Side-chain edits in a nanobody against a putative cyanobacterial endonuclease

The target was a putative restriction endonuclease domain-containing protein from Cyanophyceae, the cyanobacteria. The site lay mostly near its N-terminus, on short strands and the loops around them.

Target sequence: MTALTSPQISLQDFLVCPETKPVSEYINGKIIQKPIPKGKHSRLQLKLCNRINAVTEDSQIAYALPELRCSFGDRSIVPDVAVFDWSRIPFEADGEVPDNFLLYPDWTIEILSPEQSPNRVTGNILYCLEHGCQLGWLIDPGDRSILIFQPNQQPQLLRENNQLIVLPNISLKLTVNEVFCWLKMMP

Starting nanobody (VHH): QVQLQESGGGLVQAGGSLRLSCAASGRTYSILLMGWYRQAPGKEREFVATILWHGWTHYADSVKGRFTISRDNAKNTVYLQMNSLKPEDTAVYYCAAQGGVIGLARLTDKDQFDYWGQGTQVTVSS

A model of the two together, with the target as the first chain:
Amino acid sequence: MTALTSPQISLQDFLVCPETKPVSEYINGKIIQKPIPKGKHSRLQLKLCNRINAVTEDSQIAYALPELRCSFGDRSIVPDVAVFDWSRIPFEADGEVPDNFLLYPDWTIEILSPEQSPNRVTGNILYCLEHGCQLGWLIDPGDRSILIFQPNQQPQLLRENNQLIVLPNISLKLTVNEVFCWLKMMP
Amino acid sequence: QVQLQESGGGLVQAGGSLRLSCAASGRTYSILLMGWYRQAPGKEREFVATILWHGWTHYADSVKGRFTISRDNAKNTVYLQMNSLKPEDTAVYYCAAQGGVIGLARLTDKDQFDYWGQGTQVTVSS
């Protein structure tokens, strides 16, 4: 009898390995490396964090973190922006933000790169929702559209002057056009 | 696009040693998995060894204890140290590489690899 030996890397093994550059995600028994971010991707990511944190940080409502590894269930993912209700941030005893987030975000934002499979990125959003995440955005710069995911609802495809959906405690009004206008940095 | 260039092949007597090198070049991101395969005349290409970016290695049973795979991530280069060579090791040795998406249950599966070198001949005389 011949035993076939397949090497396996568990989620716990993955989490103690050195990070790849660019970083990788652990999904469904696969290691999937993210594409290197480019200017438009980086601009949208930073501007989203700035706009969300500008209205949430001082009142300790929520906080948006870019490129944060979130590990929960049997996956380790790195959303482009992860937003947490302030009460869910596992602050250290001295009040510092922790290095490790072993939980799903309350609002996950993904910015689709041309090299990524839309279905794979959508799968990460759906996995977040299955675990308790309340809101997902899939931003498609090539199509100039944003898919909005909410638990137990059909996704909504929004464009142009459609009003974007944010978490209920967050006083932020944005349309799809406003988000994509951030890419134009010269009048 | 990744290009792989093998070197170090040649003729050696049974019991001898050779060290193969494979340098990756071109416009590539991280290469997470590299490996060696070999093909003798009239036979299918067979797995020899693979190595992940963090240094975990896997070997075919026929080469365990005699061959050692290693990599230099800074140079994107993989090596195969072949000791105690036998005439049965005679083959064209191919370097293989994969990045982007790696199936963890398929680390030795030649069909997972997108990039291949042109091969280097290793001949072991009796």

In the starting model, the nanobody's CDR3 ran along target residues G29 to Q33, hydrogen bonding backbone to backbone. CDR2 covered the area around target I9, P18 and T20, while CDR1 reached target K21 and I36. Numbering is sequential along each chain and follows no antibody scheme.

Every structure and binding outcome here came from computation rather than experiment. Each variant was made from, and ranked against, the best design so far, called the reference. All edits were in the nanobody.

1. L32H, in CDR1, underperformed the starting design by a wide margin in silico. The leucine had rested against target T20 and Q33, and with histidine the nanobody could not be placed reliably. A flat, polar ring may be a poor substitute for a flexible hydrocarbon here.

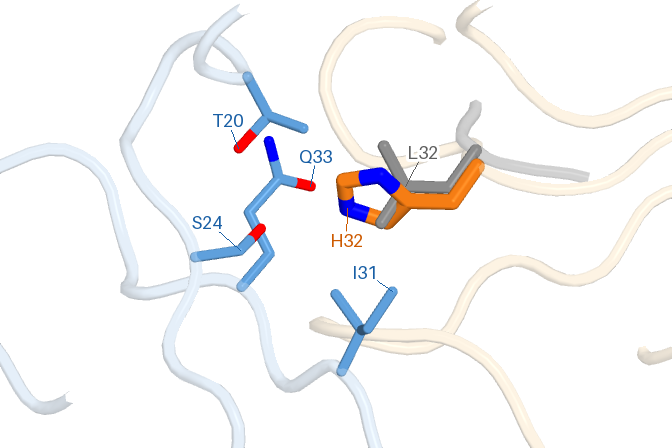
L32H overlaid on the reference pose near target T20, I31 and Q33, with the old side chain gray, the new one orange and target residues blue. Only one of the repeated predictions is pictured each time, with dashes for its possible hydrogen bonds; the description keeps to bonds found in a majority of the models.

2. L104N, in CDR3, was computed to be unfavorable. The leucine had nestled among target I9, Y26, G29, K30 and I31, its backbone hydrogen bonded to that of G29. The variant gave no dependable model, plausibly because an amide needs polar partners that this largely hydrophobic pocket does not readily supply.

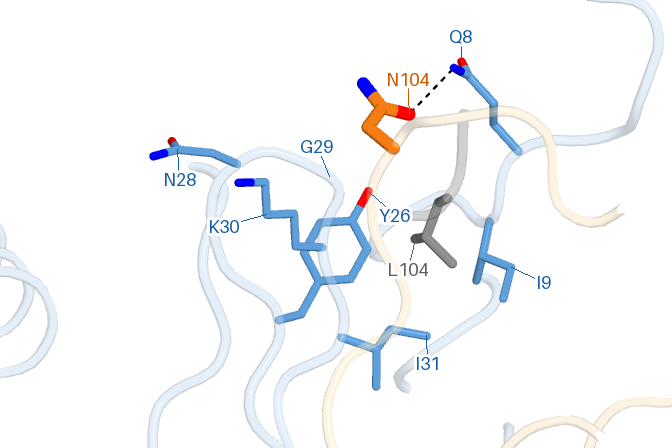
L104N among target I9, Y26, G29 and I31.

3. I102W, also in CDR3, underperformed badly in silico. The isoleucine's only steady contact had been a main-chain hydrogen bond with target I31, which tryptophan could in principle keep. Yet no convincing complex emerged. The contacts did not explain this, though a β-branched residue may help keep the loop extended.

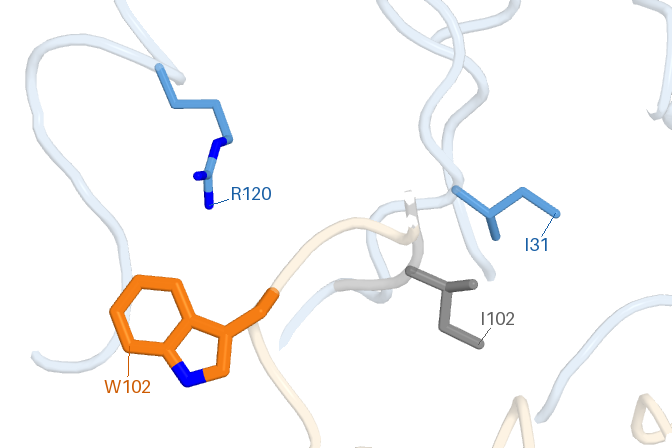
I102W overlaid on the reference pose, with target I31 and R120.

4. L52V+L104D was computed to be strongly unfavorable. L52 in CDR2 had only grazed target I9, whereas L104 had filled the pocket, and the variant's position was uncertain. The cost of burying a negative charge seemed the likelier cause, but the edits were not tested apart.

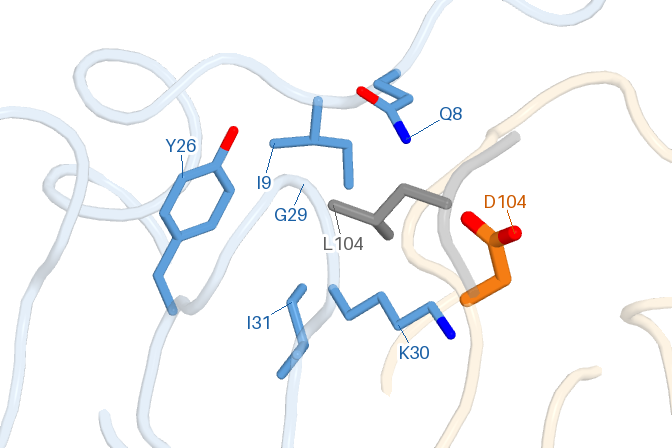
L104D with target I9, Y26, K30 and I31.

5. With L32N+W53Y, the design greatly underperformed in silico. W53 in CDR2 had lain against target T20 and I31 and hydrogen bonded to the backbone of P18, with nanobody L32 sharing T20. No reliable pose remained. Both edits reduced nonpolar surface over this patch, so either could have been responsible.

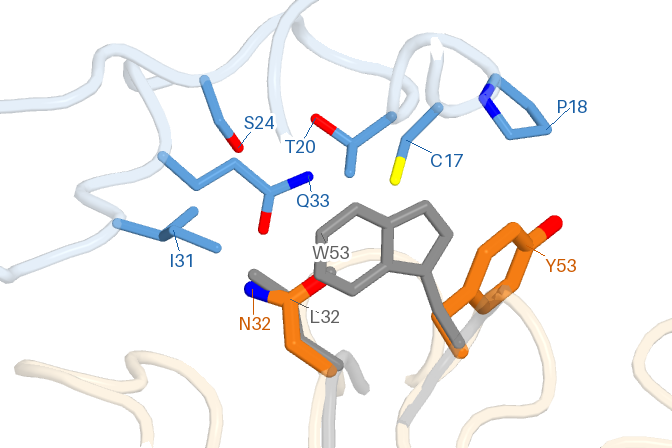
L32N+W53Y overlaid on the reference pose near target P18, T20, I31 and Q33.

6. L104W+A105T was computed to be highly unfavorable, and its binding mode was unresolved. A105 had merely brushed target S6 and P7. Tryptophan is hydrophobic but may have been too bulky for the leucine's pocket, although the threonine next door could also have interfered.

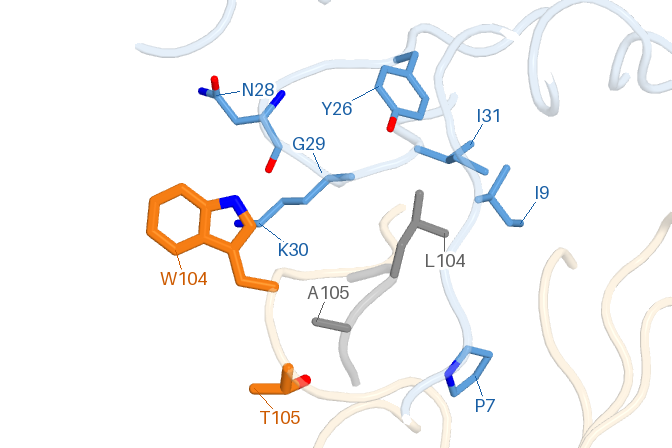
L104W+A105T overlaid on the reference pose near target P7, I9, Y26 and I31.

7. L32I+G100L underperformed the reference severely in silico. Both original residues had met target Q33, L32 by packing and G100 through a backbone hydrogen bond. Isoleucine branches closer to the main chain than leucine, and replacing glycine restricts a loop's shape. Without a trustworthy model, either remained a possible cause.

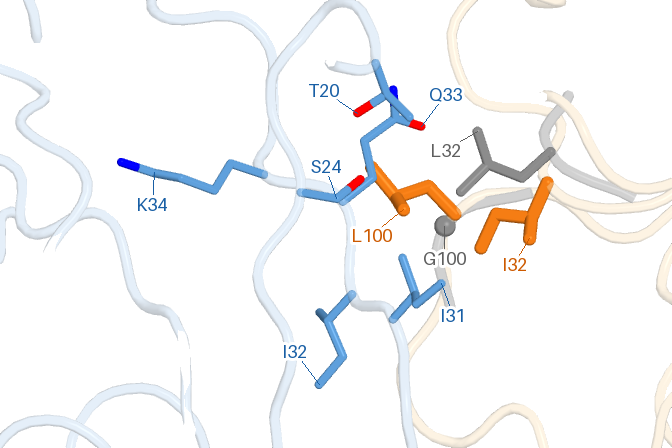
L32I+G100L overlaid on the reference pose near target T20, I32 and Q33.

8. For L104T+A105F, the computed result was very unfavorable, with no well-defined complex. Threonine may have underfilled the pocket between target I9, Y26 and I31, while phenylalanine may have crowded target S6 and P7. The pair could not distinguish these explanations.

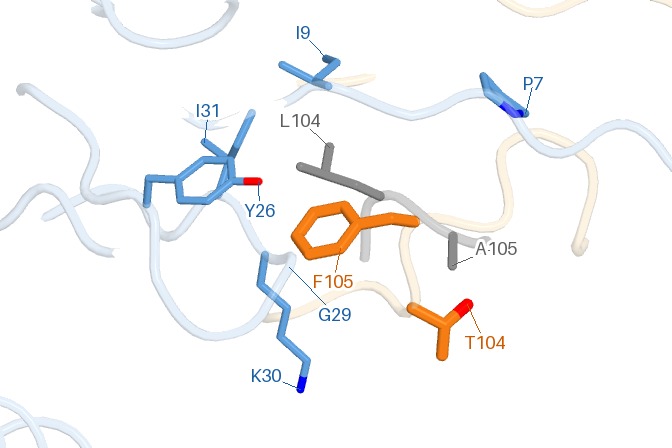
L104T+A105F overlaid on the reference pose near target P7, I9, Y26 and I31.

9. G103D, in CDR3, far outperformed the starting design in silico and became the reference. Glycine had made only glancing contact with target G29 and K30. Aspartate lay against K30 and formed a salt bridge with it, so pairing opposite charges probably helped. The gain came even though nanobody H58 lost its packing with target P7, and L104 its packing with K30.

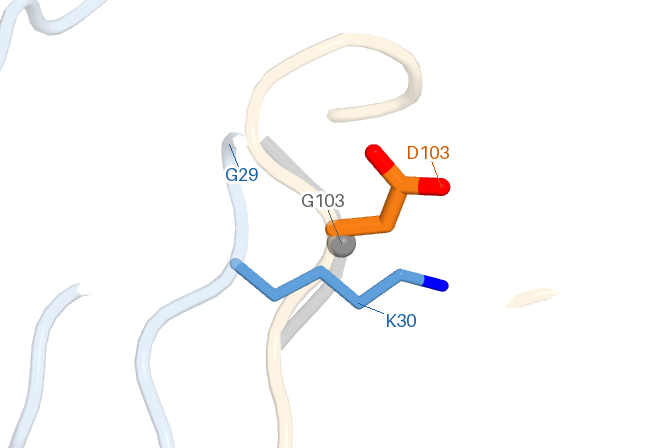
G103D beside target G29 and K30.

10. W56H+H58N, in CDR2, was computed to be favorable and was carried forward with G103D. W56 had leaned on target I9, and H58 had scarcely reached Q8. Now H56 kept the I9 contact, both new residues hydrogen bonded to Q8, and nanobody H54 also met I9. Smaller polar side chains seemed to suit the glutamine, whose amide can both donate and accept hydrogen bonds.

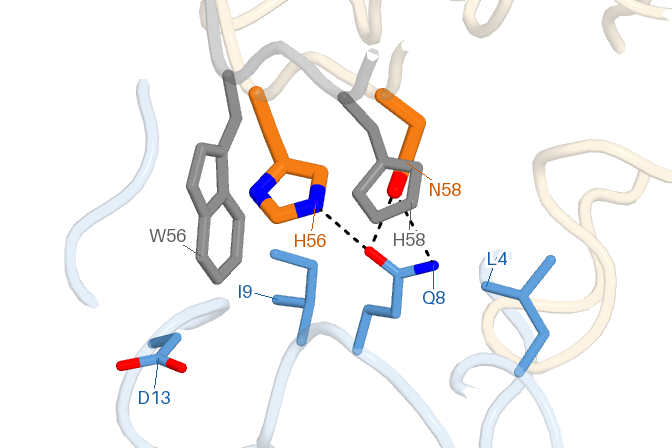
W56H+H58N with target Q8, I9 and D13.

11. V101E, in CDR3, performed about the same as the reference in silico and was not kept. Glutamate preserved valine's packing against target I32 and added salt bridges to K30 and R120. Those bridges may only have repaid the cost of stripping water from the charges and immobilizing flexible side chains.

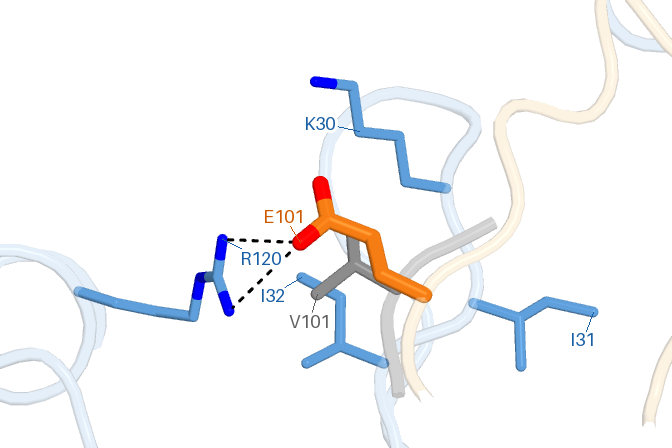
V101E with target K30, I32 and R120.

12. T28R+D103L underperformed in silico. In CDR1, threonine had skimmed target K21 and I36, and arginine skimmed only K21. L103 still touched target K30, as D103 had, but nanobody L104 lost a backbone hydrogen bond that it had by then formed with target Q8. Removing the negative charge near the lysine may have mattered, though this reference showed no steady salt bridge there and neither edit was isolated.

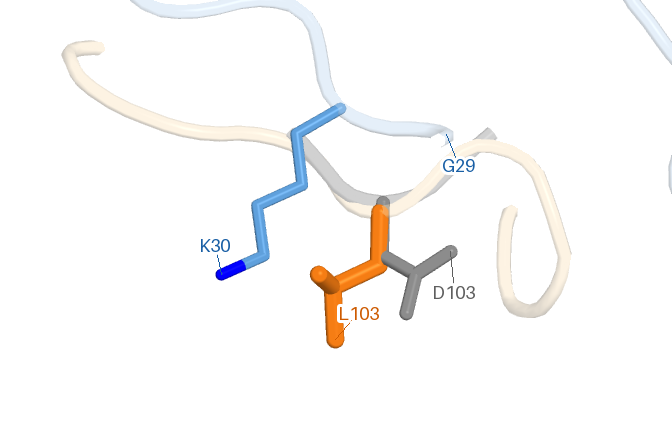
D103L beside target G29 and K30.

13. Y29W+I102N was computed to be sharply unfavorable. In the reference, Y29 in CDR1 lay against target P22 and I36 and hydrogen bonded to the I36 backbone, while I102 paired with target I31. The variant could not be positioned with confidence. Asparagine may have unsettled the extended CDR3 backbone, or the larger ring at 29 may have fitted poorly.

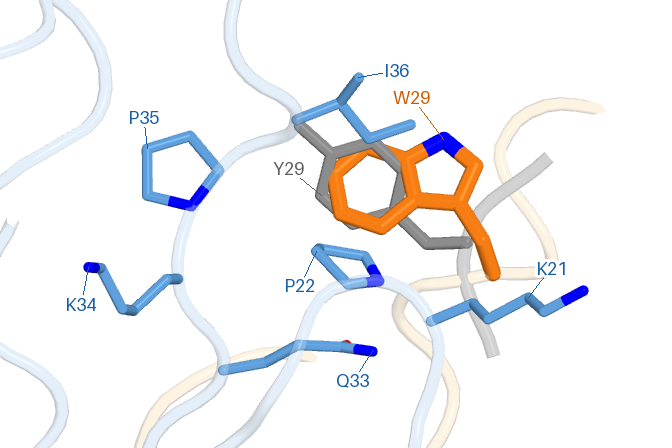
Y29W overlaid on the reference pose near target P22, P35 and I36.

14. R27I, in CDR1, was computed to be roughly neutral, so the reference stood. Neither side chain made lasting contact with the target. Elsewhere, nanobody L32 gained packing with target I31 and Y29 lost its packing with P22 and I36, with little net effect.

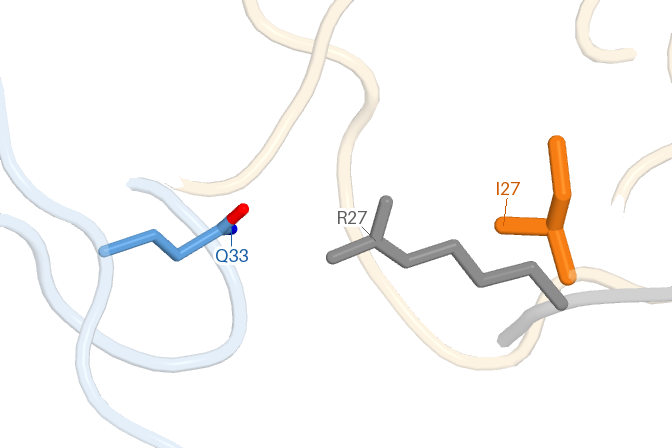
R27I shown with target Q33.

15. L104M underperformed heavily in silico. Methionine retained leucine's backbone hydrogen bonds to target Q8 and G29 and its packing with P7, I9, G29 and I31, but lost Y26. So large a penalty for a conservative edit suggested that the pocket needed leucine's branched shape as well as its hydrophobicity.

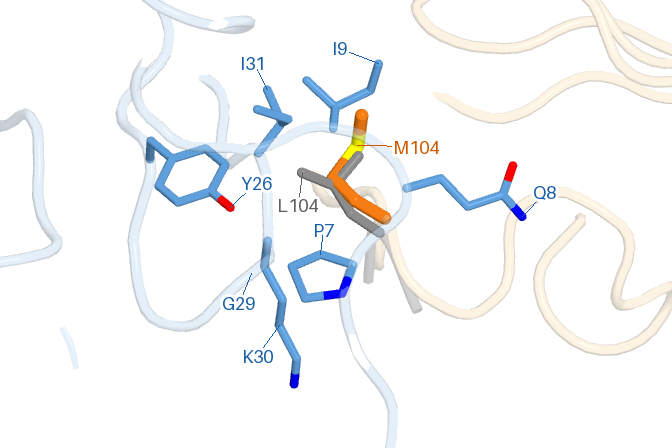
L104M among target P7, I9, Y26, G29 and I31.

16. Y29T came out about level with the reference in silico and was not adopted. Threonine still packed against target P22 and I36 but lacked tyrosine's hydrogen bond to the I36 backbone. Apparently neither that bond nor the aromatic ring was essential.

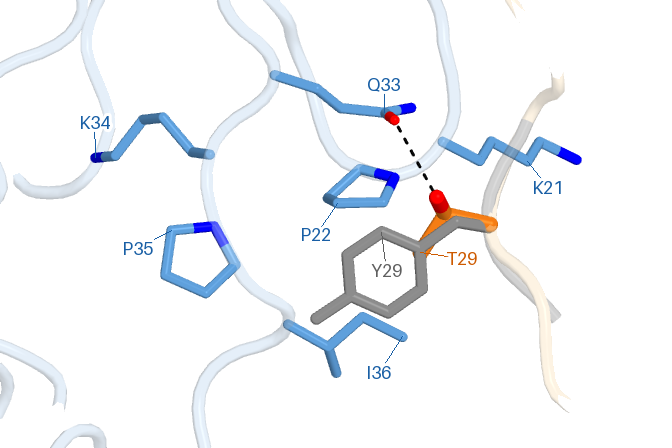
Y29T near target P22 and I36.

17. G100L, this time alone, was computed to be unfavorable. Leucine kept the backbone hydrogen bond to target Q33 and added packing against the same residue, so the contacts did not account for the decline. Glycine may have allowed a CDR3 conformation that was strained with a side chain present.

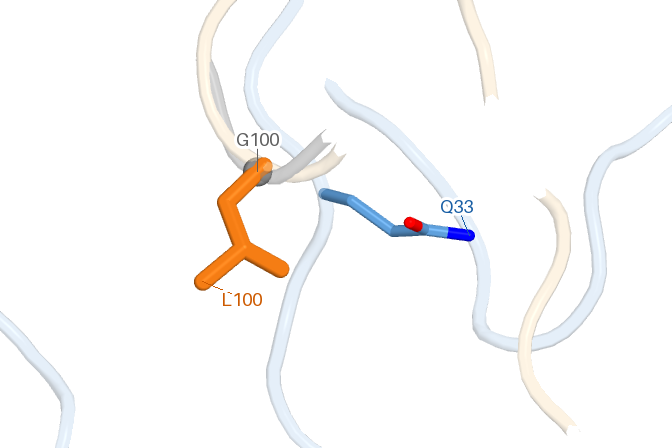
G100L beside target Q33.

18. H56W, which restored the starting tryptophan while leaving N58 in place, underperformed in silico. Tryptophan touched target I9 and D13 but gave up the hydrogen bond to Q8, and nanobody H54 lost its contact with I9. This isolated a benefit from histidine when N58 was present, though it did not establish what N58 itself contributed.

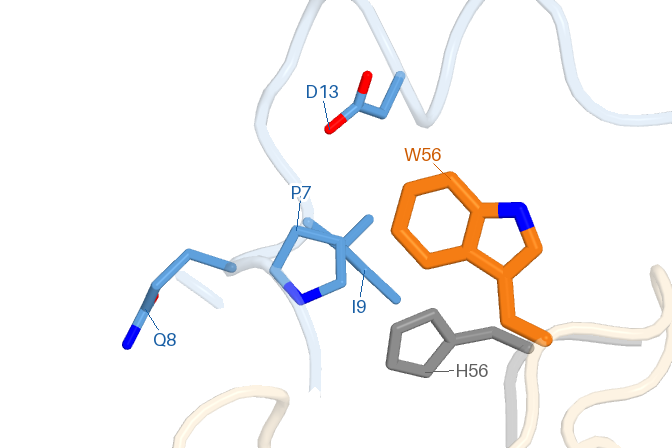
H56W with target Q8, I9 and D13.

The best design overall was variant 10, carrying W56H+H58N+G103D. It far outperformed the start in silico, and its interface was predicted with confidence.

Final sequence: QVQLQESGGGLVQAGGSLRLSCAASGRTYSILLMGWYRQAPGKEREFVATILWHGHTNYADSVKGRFTISRDNAKNTVYLQMNSLKPEDTAVYYCAAQGGVIDLARLTDKDQFDYWGQGTQVTVSS

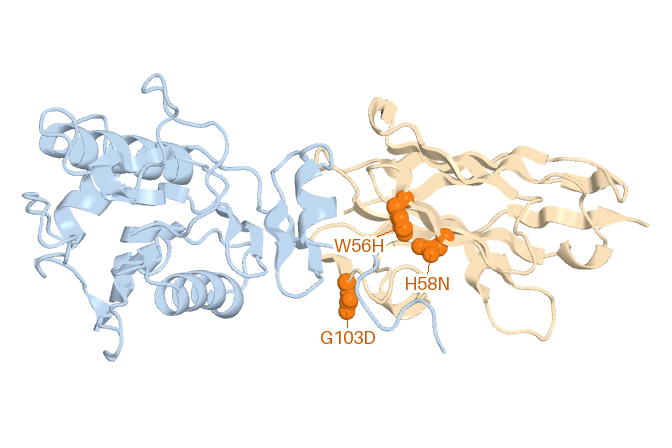
The whole final complex, with the target pale blue, the nanobody pale orange and the side chains of W56H+H58N+G103D as orange spheres.

Against this target, the predictions favored a CDR3 that paired its backbone with the target's, using G100, I102 and L104 to meet Q33, I31, G29 and Q8. Leucine was the preferred side chain at 104, in the pocket formed by target P7, I9, Y26, G29 and I31. Every variant that replaced it underperformed, even the one with methionine. Glycine was preferred over leucine at 100, isoleucine fared best at 102, and aspartate at 103, beside target K30, gave the largest computed gain.

In CDR2, the predictions favored modest-sized hydrogen-bonding residues facing target Q8, namely H56 and N58. Over target T20 they favored keeping the nanobody's hydrophobic L32 and aromatic W53, although W53 was only changed as part of a pair. Positions 27, 29 and 101 each tolerated a substitution without gaining from it.

The computed results argued against polar or differently shaped residues at 104, histidine at 32, and tryptophan at 56 or 102. They also argued against adding contacts for their own sake, since neither the salt bridges at 101 nor the extra packing at 100 improved predicted binding.